Binder design against a DUF559 domain-containing protein from the TACK group

Target sequence: MRRKVKRRLRTRARIWRITPKAYTSGEMAVIRELQSRGITFFTQQQVRVGSRRFIIDIFVPPNIAVEIDGPHHMSSLRASRDKVKDELLRSMGVKVLRFQDSVARSKPSEVVDAIVREIEASQSKE

Starting minibinder: MTEEESKEELREILKRDGGGFPEELLDNFVDAYLSLELPDHNVPKEKREKGLEAMRKVAENAKDPEIRADAREAYEFLKEYWASQ

The two are predicted to dock like this:
Amino acid sequence: MRRKVKRRLRTRARIWRITPKAYTSGEMAVIRELQSRGITFFTQQQVRVGSRRFIIDIFVPPNIAVEIDGPHHMSSLRASRDKVKDELLRSMGVKVLRFQDSVARSKPSEVVDAIVREIEASQSKE
Amino acid sequence: MTEEESKEELREILKRDGGGFPEELLDNFVDAYLSLELPDHNVPKEKREKGLEAMRKVAENAKDPEIRADAREAYEFLKEYWASQ
Repeated sequence: MRRKVKRRLRTRARIWRITPKAYTSGEMAVIRELQSRGITFFTQQQVRVGSRRFIIDIFVPPNIAVEIDGPHHMSSLRASRDKVKDELLRSMGVKVLRFQDSVARSKPSEVVDAIVREIEASQSKE
Repeated sequence: MTEEESKEELREILKRDGGGFPEELLDNFVDAYLSLELPDHNVPKEKREKGLEAMRKVAENAKDPEIRADAREAYEFLKEYWASQ
């Protein structure tokens, strides 16, 4: 199933492994939930989409970026930077899901449910 | 919104709230700050010190404590990251 879907996507992701730093508790909660459901994902990596590279918290192939925001993301400066990144990703066919760390920590199954819905939506459009 | 339109928004925030640092350092700040999420956003080695200087000035001088904290965090991360390159 995934083989045919991946061949038809317009964006390609090349995953660059980087030695990870410490995860936030929200990131770890989502990671554990993804693992428990057997969902393929990559963390804290430079992801190549087309000719551009991005730093993405959690990437679910082929085209889902999941960003877990810490409590310090509320400055206007950071919000503007996040907007640049998200708009570029979306223009290249990446689905961007953004969650607060507190939500990811307390409700990781709901976060992963949203990820699964995006996976299923992508498959049904094929 | 295009990448250039979004970069202009960053410029406007810095002009208004960045604490009055030299305008010739504006692009150095923006380019360095974007490189934190967009690694292919090129910051040539000869411009890195000016990017760090711009970030330090915002971290010291911006009136909004959240902008100061963001600039300080960016400065400390890039200083370490670029030194390791």

All structures and binding outcomes described here were computed, and none was tested by experiment.

Step 1. The replacements M1Q/E9F, at the binder's N-terminus and in helix 1, were predicted to diminish binding greatly relative to the starting design, the first parent. Binder M1 had rested against target K83 and E87, while E9 formed a salt bridge with K83. The variant could not be placed reliably on the target. Losing that charge pair may have mattered, but the two replacements were not tested separately.

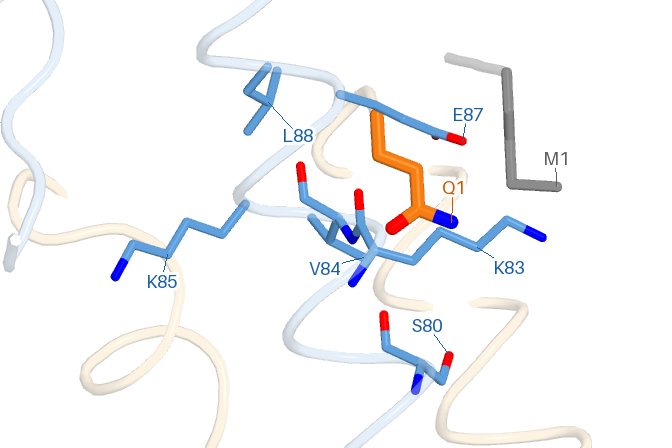
M1Q laid onto the parent's pose, with the old side chain gray, the new one orange and target residues, including K83 and E87, blue. The close-ups each come from a single predicted structure, whose polar contacts are dashed; only those that persist from model to model count as bonds in the text.

Step 2. With L14S/Y81H, in helices 1 and 4, predicted binding was reduced. Binder L14 had packed against target L77, a contact that the small, polar serine did not maintain. Neither tyrosine nor histidine at binder position 81 touched the target consistently, so the lost hydrophobic contact was the likelier cause.

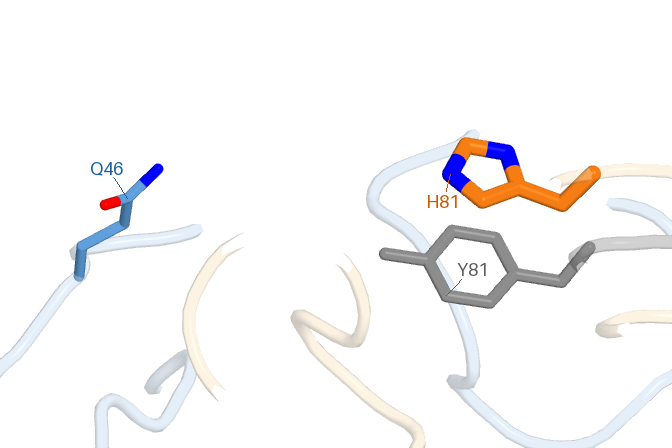
Binder replacement Y81H, shown with target Q46.

Step 3. P39Y, in the loop after helix 2, was predicted to be deleterious. Proline had nestled against target strand residues Q46, R53, F54 and I55. Tyrosine gave up this packing and made a main-chain hydrogen bond with R53, while binder D40 lost its own bond to the R53 backbone. The compact, rigid proline probably fitted this surface better than a large aromatic residue.

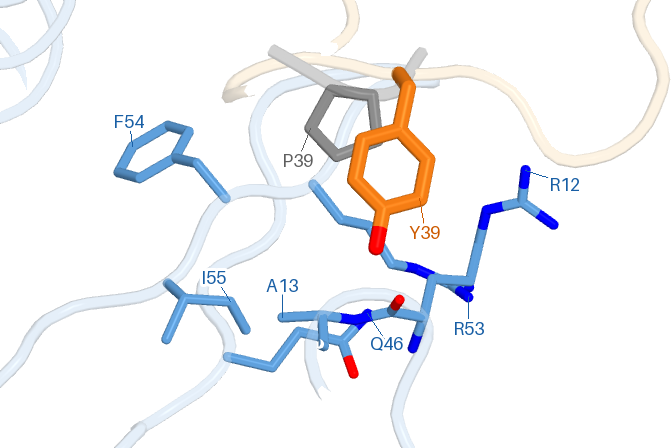
P39Y beside target Q46, R53, F54 and I55.

Step 4. The helix 1 pair E3I/L14Y sharply reduced predicted binding. In the parent, E3 formed a salt bridge with target R52 and touched target L88, while binder L14 lay against target L77. No dependable model of the new complex emerged. Removal of the charge, crowding by tyrosine or both could have been responsible.

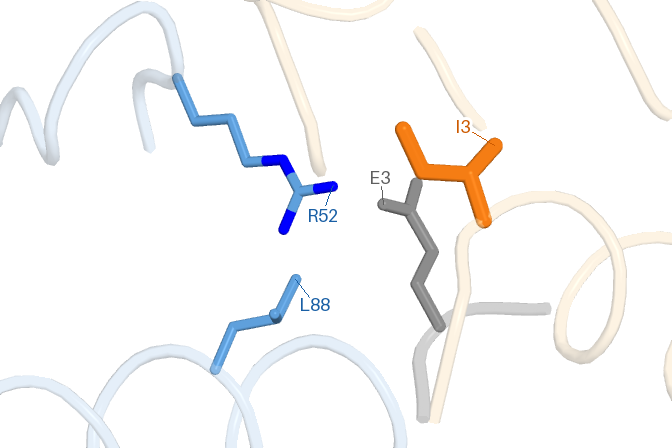
E3I with target R52 and L88.

Step 5. E3V/L34Y, in helices 1 and 2, was predicted to diminish binding. Valine only grazed target R52, with which glutamate had formed a salt bridge. Binder position 34 exchanged its contact with target V84 for packing and a hydrogen bond with R52. The binder shifted, and helix 1 lost contacts with target S80, K83 and V84, losses that the tyrosine apparently could not offset.

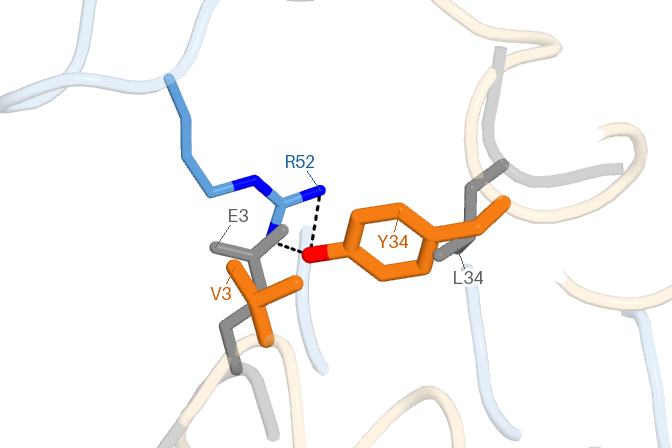
E3V/L34Y near target R52, with the parent laid onto the new pose.

Step 6. Y33V, in helix 2, was predicted to be strongly deleterious. Tyrosine had packed against target L77 and R81 and hydrogen-bonded to the backbone of target R78. With valine, the binder's placement became uncertain. This single replacement suggested that the site needed the reach and broad face of the aromatic side chain, although valine's low helix propensity may also have contributed.

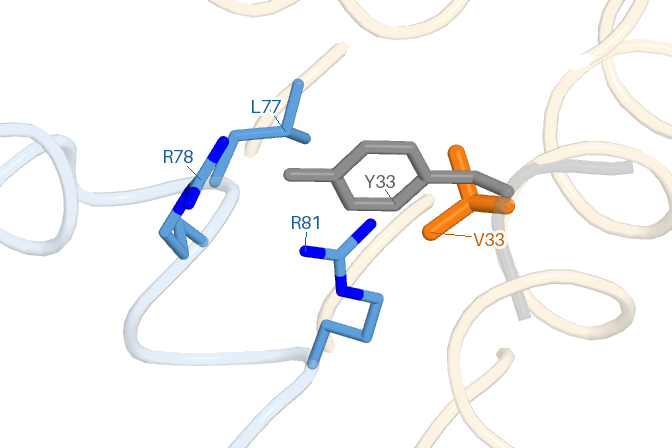
Y33V laid onto the parent's pose, with target L77, R78 and R81.

Step 7. D70E, in helix 4, improved predicted binding, and this variant succeeded the starting design as parent. Aspartate had hydrogen-bonded to target S75 and paired with target R78. Glutamate gave up the S75 bond but kept R78, packed against target L77 and formed a second salt bridge with target R81. Its extra methylene presumably supplied both reach and nonpolar surface. Binder L38 also gained a contact with target K85.

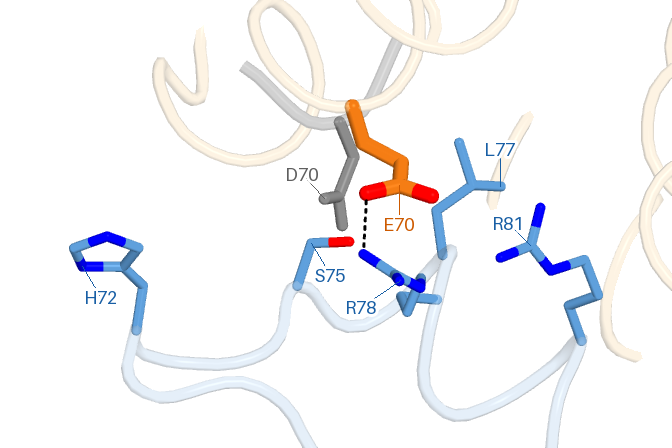
D70E among target S75, L77, R78 and R81.

Step 8. F77Y, also in helix 4, left predicted binding essentially unchanged. The binder's phenylalanine had packed against target W16, I18 and T19, whereas tyrosine only brushed the latter two. This patch therefore seemed to contribute little, and the parent kept its phenylalanine.

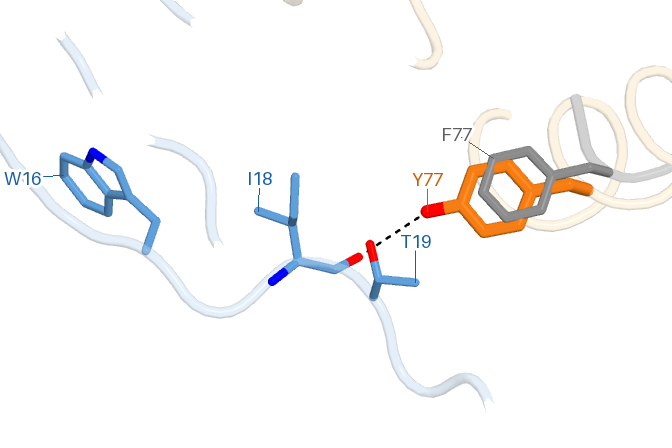
Binder replacement F77Y with target W16, I18 and T19.

Step 9. L36V/E37D, where helix 2 meets the following loop, was predicted to boost binding, and both replacements were carried forward. Binder position 36 packed against target R81 before and after. At position 37, aspartate kept a salt bridge with target K85 and a hydrogen bond to the target I55 backbone, lost the bridge to R81 and gained packing on target F54. It also avoided glutamate's close approach to target E67, perhaps relieving repulsion. Elsewhere, binder D31 gained a salt bridge with target R52. Neither replacement could be credited alone.

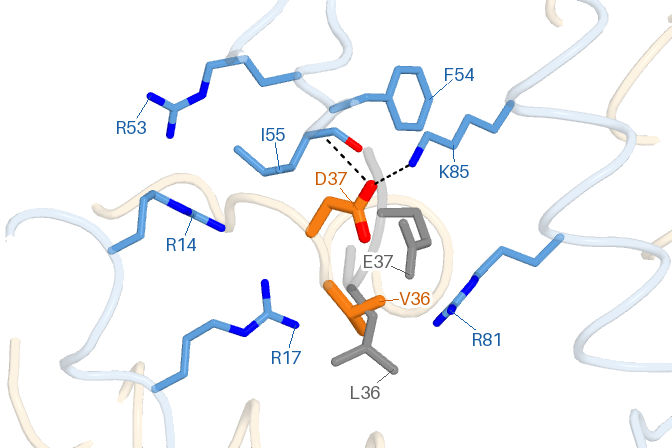
L36V/E37D with target F54, I55, R81 and K85.

Step 10. Under E9L/E70D, predicted binding was greatly reduced. Leucine in helix 1 touched target S80 but could not reproduce the salt bridge to target K83. Aspartate in helix 4 recovered its hydrogen bond to target S75, yet lacked glutamate's packing on target L77 and its bridges to R78 and R81. Losing charge pairs on two binder helices at once plausibly explained the size of the decline.

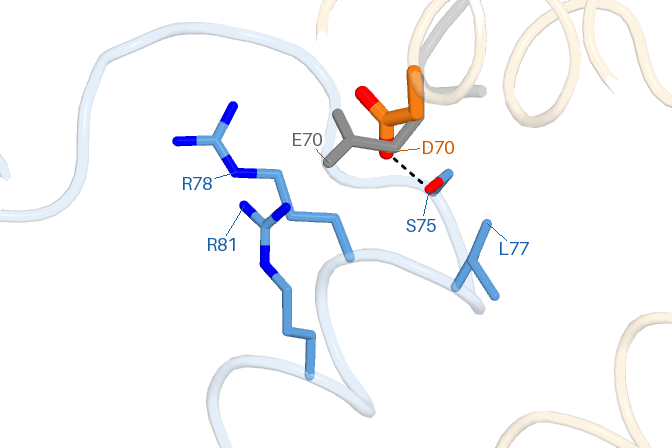
E70D with target S75, L77, R78 and R81.

Step 11. The combination E3K/E70D was predicted to be deleterious. Lysine made no lasting contact where binder E3 had engaged target R52 and L88, as might be expected of a positive charge near an arginine. Binder D70 again bonded to target S75 without forming salt bridges, and the binder moved on the target. Either replacement could have contributed.

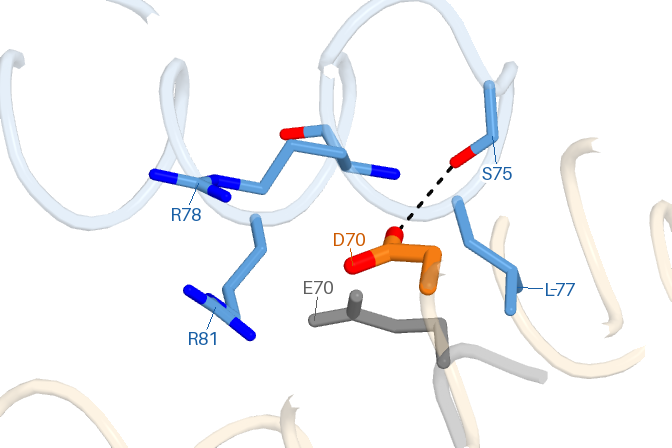
E70D, from the E3K/E70D variant, beside target S75, L77, R78 and R81.

Step 12. E3I/Y33H was predicted to diminish binding severely. Isoleucine preserved the contact with target L88 but not the salt bridge with target R52. Histidine still packed against target L77 and R81 and added a hydrogen bond to R81, so its local contacts offered little explanation. The binder did shift, however, bringing its D37 close to the like-charged target D82, which may have compounded the loss of the bridge.

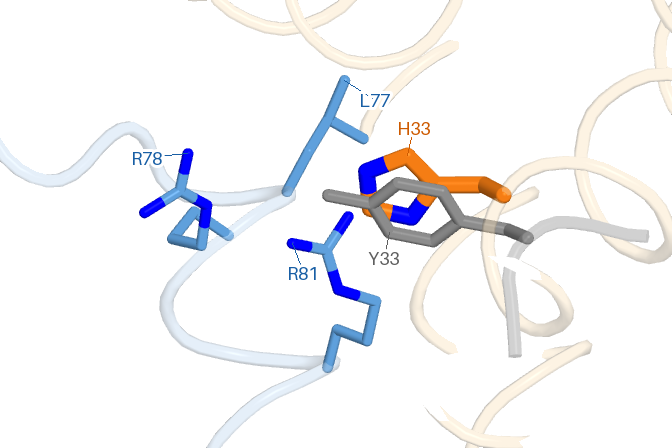
Y33H with target L77, R78 and R81.

Step 13. The loop replacement L38F greatly reduced predicted binding. In the current parent, leucine lay against target Q46 and R53 and made a backbone hydrogen bond with R53. Phenylalanine settled instead against target F54 and L88. The binder was displaced, and its M1 and E3 lost their contacts with target E87 and L88. The larger ring probably could not be housed without disturbing the loop's fit along the strand.

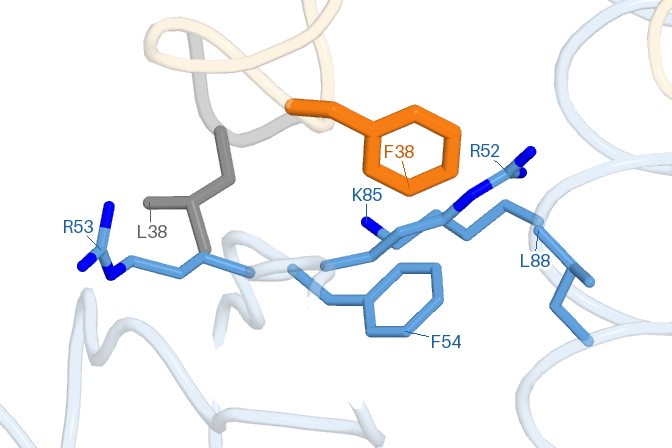
L38F near target R53, F54 and L88, with the parent laid onto the new pose.

Step 14. D17T/D40K, in helix 1 and the loop, was predicted to be highly deleterious. Direct contacts explained little: binder position 17 had no consistent partner in either form, and position 40 only skimmed target R53 and, as lysine, S51. Binder D31 did lose its salt bridge and hydrogen bond with target R52. Removing two acids and adding a base may have made the binder less suited to this arginine-rich surface.

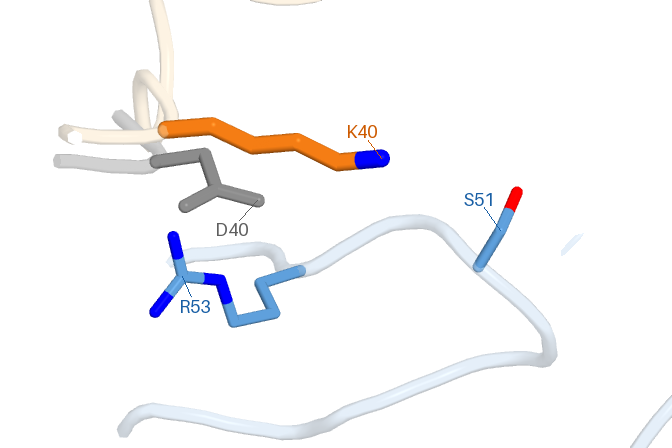
D40K with target S51 and R53.

Step 15. After L10A, in helix 1, predicted binding was much reduced. Leucine had made a backbone hydrogen bond with target S80, whereas alanine made only glancing contact with target L77 and S80. The binder shifted, its loop lost hydrogen bonds to target I55 and R53, and its E70 no longer packed against L77. These distant losses suggested that leucine's bulk helped to seat the whole binder.

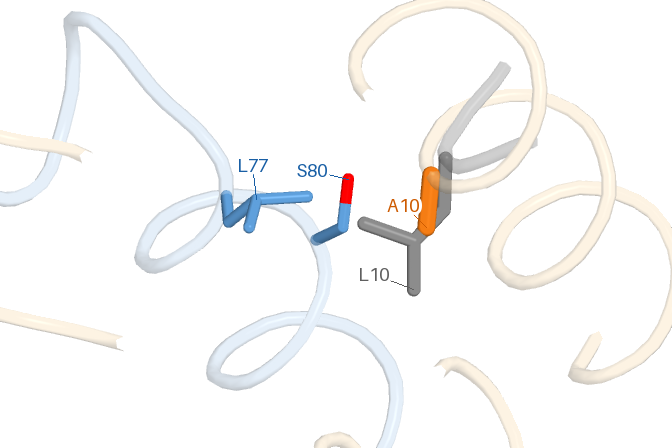
L10A near target L77 and S80, with the parent laid onto the new pose.

Step 16. I13V/V36M, in helices 1 and 2, was predicted to be beneficial, and both replacements were kept. Binder V13 packed against target L77 where isoleucine had touched target S76, while binder M36 largely withdrew from target R81. Binder D37 gained packing on target I55, although two backbone hydrogen bonds and the bridge from binder E70 to R81 disappeared. Better nonpolar pairing may have outweighed these losses, but each replacement's share remained unresolved.

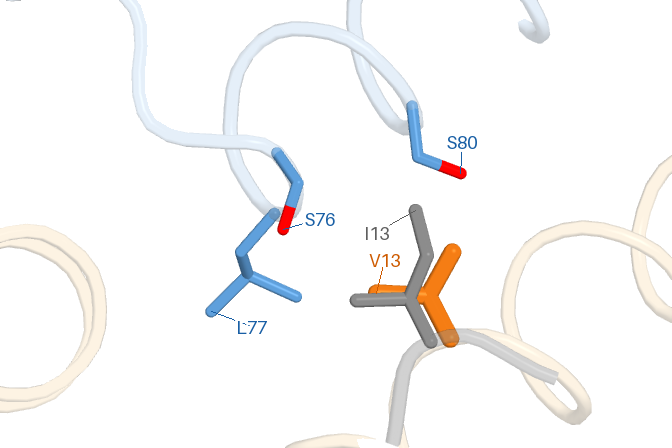
I13V with target S76, L77 and S80.

The best design came from step 16 and carried I13V/L36M/E37D/D70E relative to the start. Its predicted binding was greatly improved over the starting design, and its interface was modelled with confidence.

Final sequence: MTEEESKEELREVLKRDGGGFPEELLDNFVDAYLSMDLPDHNVPKEKREKGLEAMRKVAENAKDPEIRAEAREAYEFLKEYWASQ

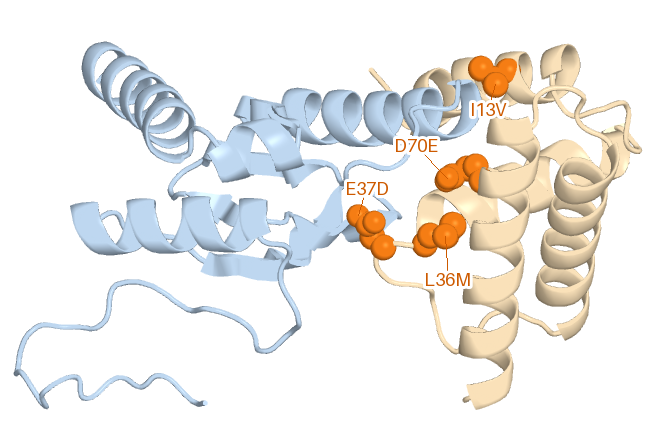
The final complex, with the target pale blue, the binder pale orange and the side chains that differ from the start as orange spheres.

Taken together, the predictions favored a binder that surrounded target L77 with nonpolar side chains, here V13, L14, F29, Y33 and I67, with L10 nearby against target S80. The large side chains at binder positions 10 and 33 were costly to shrink. Along the target strand from R52 to I55, the preferred binder loop carried a short acid at 37, leucine at 38 and proline at 39.

Around this core, the predictions favored acids facing the target's bases: binder E3 and D31 with target R52, E9 with K83, D37 with K85, D40 with R53, and E70 with R78. Glutamate at position 70 was the only gain traced to a single replacement, whereas the support for E3, E9, V13, L14, D37 and D40 came from paired changes. The changes to avoid were trimming the side chains around target L77, putting aromatic rings at binder positions 38 or 39, and, less certainly, removing or reversing the interface's negative charges.